# A helical minibinder against a PTS EIIA component

The target was the ascorbate-specific PTS system EIIA component from Erysipelotrichaceae.

Target sequence: MKEELLSKDCIQIADSVTDWQAAIKLAAQPMLNKGYIEERYIDAMIETVNTLGAYIVIAPNIAMPHARSESGALKNGFAILKLKTPVYFDESQDSRAVLILPISCVDNAAHMKMLQALAAVLGDPELAEKVVGSNEIDEIYNIFANVELEDE

Starting binder, 63 residues: RITYEEFKEKFGLEDPREDFFYDLLFNAYVYLGDIDFDDFDFDDVKTLEDFKEAMKKIKDLLQ

The site combined target loops bearing Tyr55, Ile58, Met64, His66 and Arg68 with a helical stretch from Asn108 to Gly123. Binder helix 2 lay across both parts, and helix 3 rested against the helical stretch.

All structures and binding effects were computed, not measured. Each round changed the reference, meaning the best binder so far.

## Helices 2 and 3 across the site

Round 1 combined Pro16Gly, Arg17Ser, Phe51Leu and Lys59His. Pro16 had touched target Pro60, Phe51 target Leu115, Gln116 and Ala119, and Lys59 target Met112; Arg17 had no regular partner. Predicted affinity fell. The variant could not be placed reliably, perhaps because glycine loosened helix 2 or leucine filled less space.

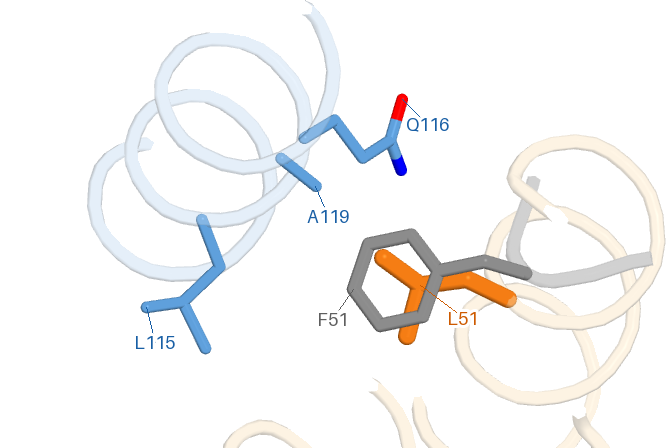
Phe51Leu beside target Leu115, Gln116 and Ala119, with the old side chain gray, the new one orange and target residues blue. Here and below, any dashes link polar atoms that lie close in one sampled model; some don't hold up in repeat predictions, and the text doesn't count them.

Round 2 tried Tyr4Leu, Arg17Tyr, Val30Asn and Lys59Gln. Tyr4 had met target Tyr55 and Lys59 target Met112, while Val30 grazed target Leu52 and Arg68, and Arg17 was free. Predicted affinity was essentially unchanged, and the reference stayed. Tyr17 reached target Asp94, but Leu4 and Pro16 lost their partners, so gains and losses may have cancelled.

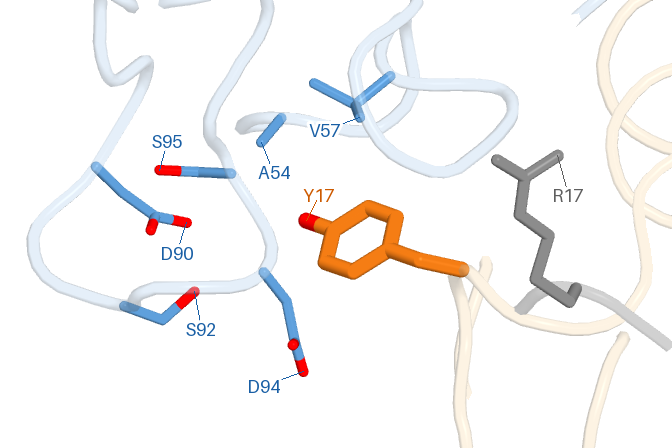
Arg17Tyr near target Val57 and Asp94, with the old binder superposed on the new pose.

Round 3 made Val30Gln, Tyr31Asn and Leu32Thr. Beside the peripheral Val30, Tyr31 had lain against target His66, Ala67, Arg68 and His111, and Leu32 against target Asn108 and Met112. The set was predicted to weaken binding. No dependable arrangement emerged; smaller polar groups at 31 and 32 probably covered this patch poorly.

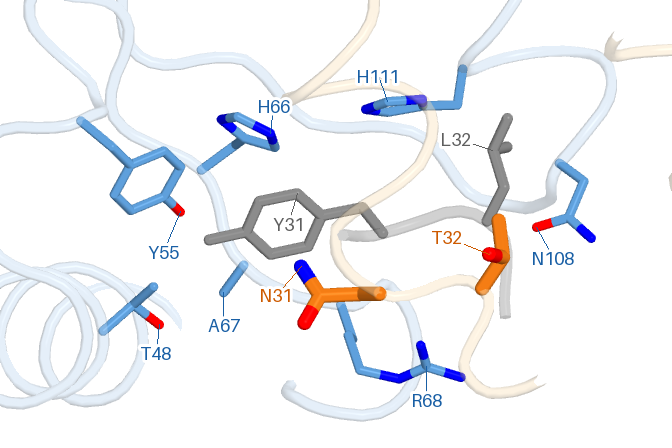
Tyr31Asn and Leu32Thr, overlaid on the earlier pose, near target His66, Arg68 and Asn108.

Round 4 tested Phe20Leu alone. The ring had sat among target Ile58, Ala59, Ala119, Leu122 and Gly123. Predicted affinity fell sharply, and the binder's position became uncertain. Leucine is also hydrophobic, so the ring's size and shape likely mattered in bridging the target's loop and helix.

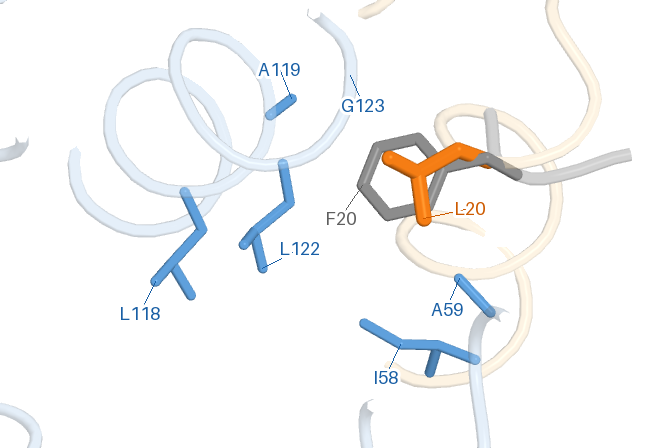
Phe20Leu among target Ile58, Ala59, Ala119 and Leu122.

Round 5 changed helix 3 with Phe51Tyr, Met55Ala and Lys59Leu. Together the old residues had covered target Met112, Leu115, Gln116 and Ala119. This was expected to be a weaker binder. Its contacts were unresolved, but burying a hydroxyl or removing methionine's bulk could each have hurt.

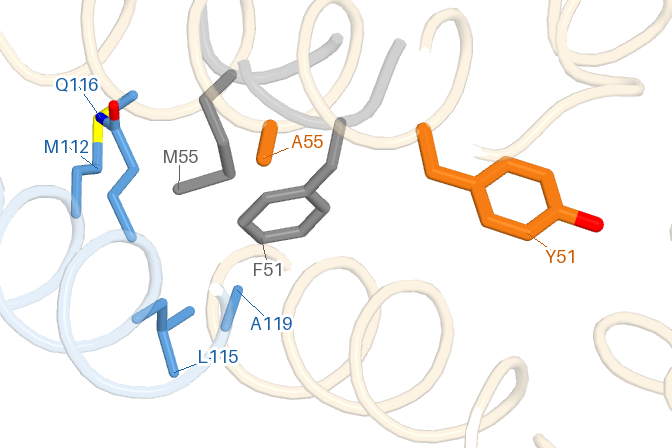
Phe51Tyr and Met55Ala, overlaid on the earlier pose, facing target Met112, Leu115, Gln116 and Ala119.

Round 6 introduced only Phe51Ile, replacing the ring that met target Leu115, Gln116 and Ala119. The change was predicted to weaken binding greatly. No convincing complex formed, possibly because a short, branched side chain could not match the ring's reach.

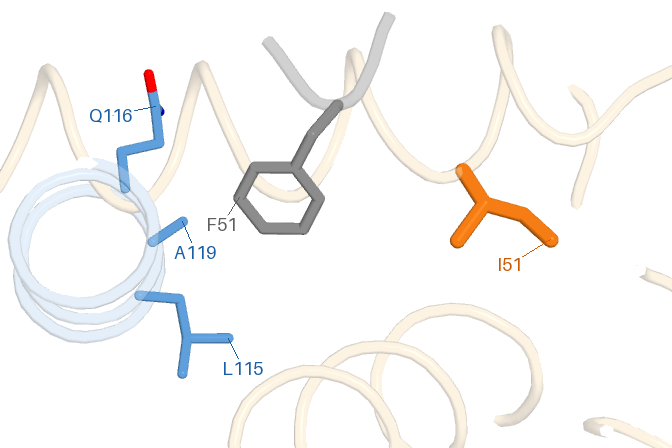
Phe51Ile, overlaid on the earlier pose, beside target Leu115, Gln116 and Ala119.

## Around the target's Ile58 loop

Round 7 combined Phe20Asn, Asp23Ile, Leu24Ile and Val30Tyr. The first three positions had shared target Ile58, with Leu24 also reaching target Met64 and Ala119; Val30 lay at the rim. Predicted affinity dropped. With no trustworthy placement to inspect, the loss of Phe20 was a plausible cause, given round 4.

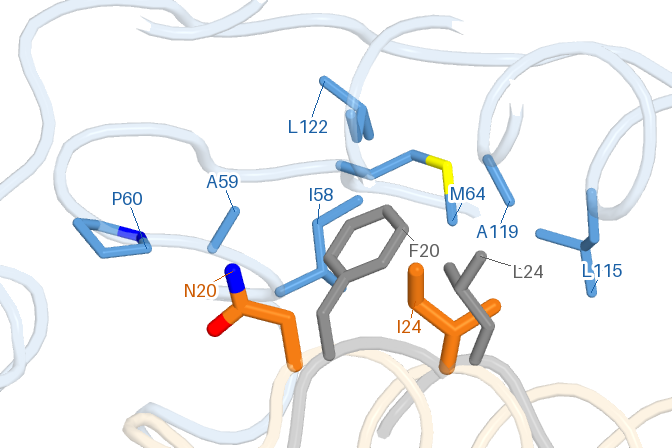
Phe20Asn and Leu24Ile near target Ile58, Met64 and Ala119.

Round 8 joined Phe20Leu to Phe26Tyr and Met55Leu. Phe20 had bridged target Ile58 and Leu122, Phe26 had touched target Tyr55, and Met55 had met target Met112, Leu115 and Gln116. The variant was expected to be a much weaker binder. Its placement was unclear, and Phe20Leu alone might have accounted for the loss.

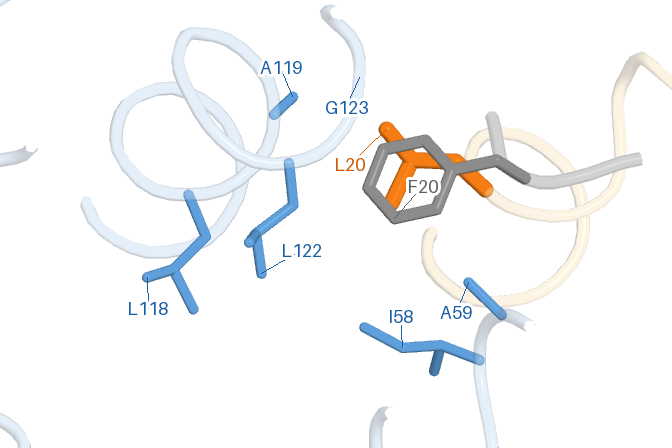
Phe20Leu, overlaid on the earlier pose, near target Ile58, Ala119 and Leu122.

Round 9 made Tyr4Gln, Arg17Ile, Asp23Asn and Lys59Tyr. Tyr4, Asp23 and Lys59 had contacted target Tyr55, Ile58 and Met112 respectively, while Arg17 lacked a partner. Predicted affinity rose, and all four changes entered the reference. Gln4 kept its contact, Ile17 reached target Pro60, Asn23 hydrogen-bonded to the backbone of target Ile58, and Tyr59 covered target Ala109 and Met112. An amide can donate a hydrogen bond where a carboxylate cannot, which may have helped, though no change was isolated.

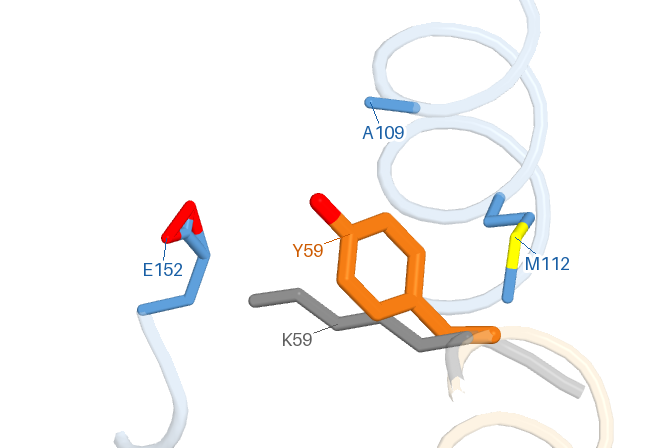
Lys59Tyr beside target Ala109 and Met112.

Round 10 tried Asn23Ile, Phe26Met and Tyr31Glu. Asn23 had bonded to target Ile58, Phe26 had met target Tyr55, and Tyr31 had contacted target Ala67, Arg68, Asn108 and His111. These changes were predicted to weaken binding. Ile23 lost the hydrogen bond and Met26 made no lasting contact. Glu31 bonded to target Tyr55 and the binder's N-terminus gained hydrogen bonds, apparently without compensating.

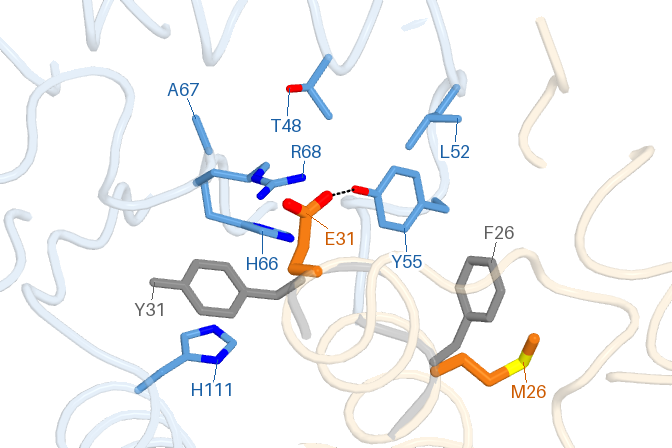
Tyr31Glu and Phe26Met near target Tyr55, His66 and Arg68.

## The target's Met112 helix and neighboring loops

Round 11 tested Ala28Leu, where alanine had only brushed target His111 and Leu115. The change was predicted to strengthen binding and was kept. Leu28 settled against target Met112 and Leu115, probably filling a hydrophobic gap, although binder Tyr59 lost its contact with that methionine.

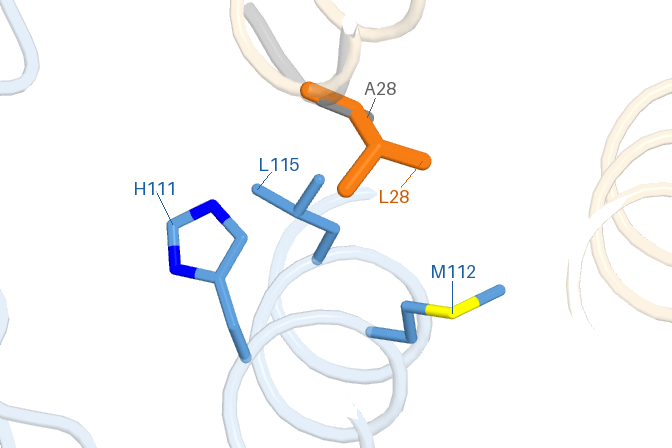
Ala28Leu facing target His111, Met112 and Leu115.

Round 12 combined Asn27Ile, Val30Tyr, Gly33Arg and Met55Leu. Asn27 had hydrogen-bonded to the backbone of target Tyr55, a residue Val30 also touched; Gly33 was free, and Met55 lay on the target helix. Predicted affinity declined. Ile27 could not keep that bond, Tyr30 shifted to target Leu52, and Arg33 approached target Arg68. The lost bond and charge repulsion were both plausible costs.

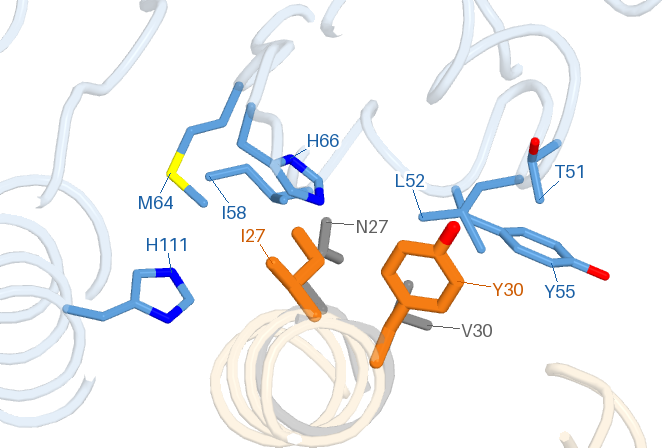
Asn27Ile and Val30Tyr near target Leu52, Tyr55, Met64 and His66.

Round 13 made Ile17Lys, Phe20Leu, Tyr31Glu and Met55Leu. Ile17 had no stable partner in this reference, Phe20 and Tyr31 each spanned target loop and helix, and Met55 met target Met112, Leu115 and Gln116. A weaker binder was expected. Leu20 retained only target Ile58 and Leu122, while Glu31 bonded to the backbone of target Arg68 but lost target Ala67 and Asn108. Reduced aromatic coverage likely contributed.

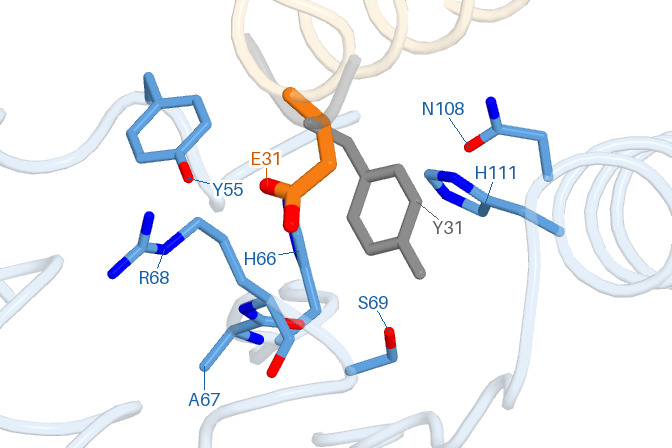
Tyr31Glu beside target His66, Arg68 and His111.

Round 14 introduced Leu32Asn at a position resting on target Asn108. Predicted affinity fell steeply, leaving no reliable model of the complex. That modest contact did not explain so large an effect; leucine may also have stabilized the end of helix 2.

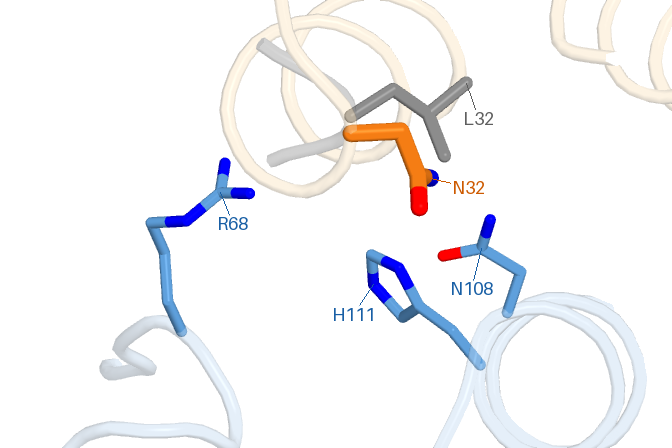
Leu32Asn near target Arg68, Asn108 and His111.

## Both sides of the site

Round 15 tried Phe20Trp, Leu24Ala, Tyr31Gln and Phe51Leu. Phe20, Leu24 and Phe51 had surrounded target Ala119, while Tyr31 lay by target Arg68 and His111. The combination was predicted to weaken binding severely. Its docking was uncertain; tryptophan may have crowded the site while the smaller replacements left gaps.

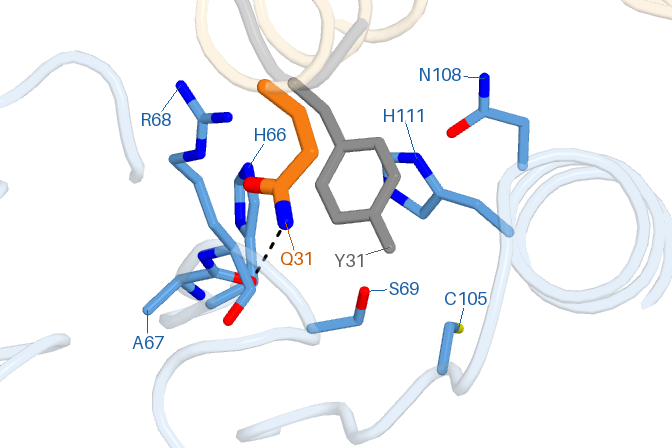
Tyr31Gln near target Ala67, Arg68, Asn108 and His111.

Round 16 tested Asn23Pro, where the amide had bonded to the backbone of target Ile58. Predicted affinity fell by a large margin. Pro23 still touched that residue without the bond, and binder Phe21 lost target Gly123. Proline probably also distorted helix 2.

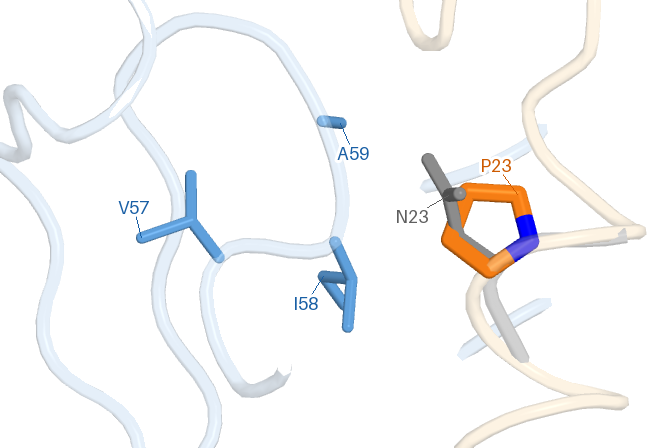
Asn23Pro beside target Val57, Ile58 and Ala59.

Round 17 combined Phe26Tyr, Met55Leu and Leu62Ile. Phe26 had met target Tyr55, Met55 had covered target Met112, Leu115 and Gln116, and Leu62 had skimmed target Asn108 and Met112. The variant was expected to be a stronger binder and became the reference. Tyr26 kept its partner, Leu55, Tyr59 and Ile62 gathered around target Met112, and Lys52 took over from Phe51 at target Gln116. Closer enclosure of the methionine may have helped, but the changes were not separated, and the first two had also appeared in unsuccessful combinations.

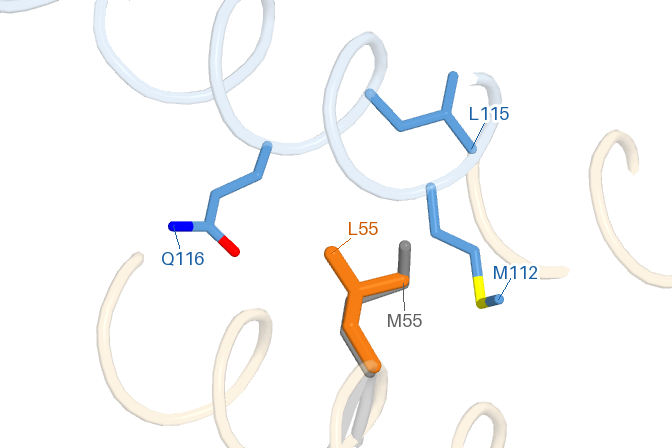
Met55Leu facing target Met112, Leu115 and Gln116.

## The whole interface

The best design came from round 17 and was predicted to bind far more strongly than the start. It carried Tyr4Gln, Arg17Ile, Asp23Asn, Phe26Tyr, Ala28Leu, Met55Leu, Lys59Tyr and Leu62Ile.

Final binder: RITQEEFKEKFGLEDPIEDFFYNLLYNLYVYLGDIDFDDFDFDDVKTLEDFKEALKKIYDLIQ

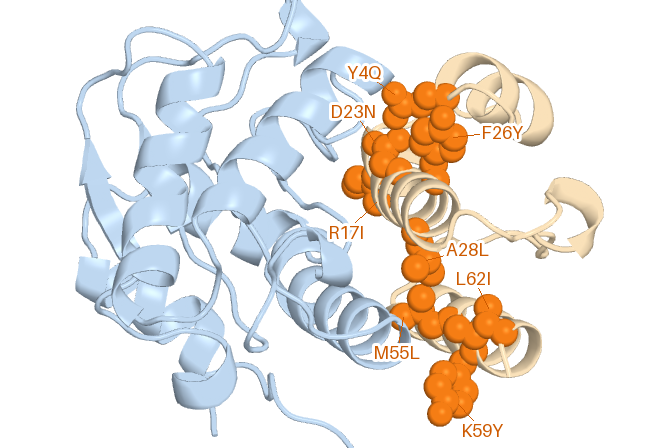
The final complex, with the target pale blue, the binder pale orange and side chains differing from the start as orange spheres.

The predictions favored a broad hydrophobic binder face. Single changes supported phenylalanine at 20, between target Ile58 and Leu122, and at 51, against target Leu115 and Ala119. They also supported leucine at 28, against target Met112 and Leu115, and at 32, beside target Asn108.

With less certainty, the predictions favored asparagines at 23 and 27 bonding to the target's loop backbone, tyrosine at 31, leucine at 24, and largely nonpolar helix 3 side chains around target Met112. They argued against leucine at 20, isoleucine at 51, asparagine at 32, proline at 23 and, tentatively, positive charge beside target Arg68.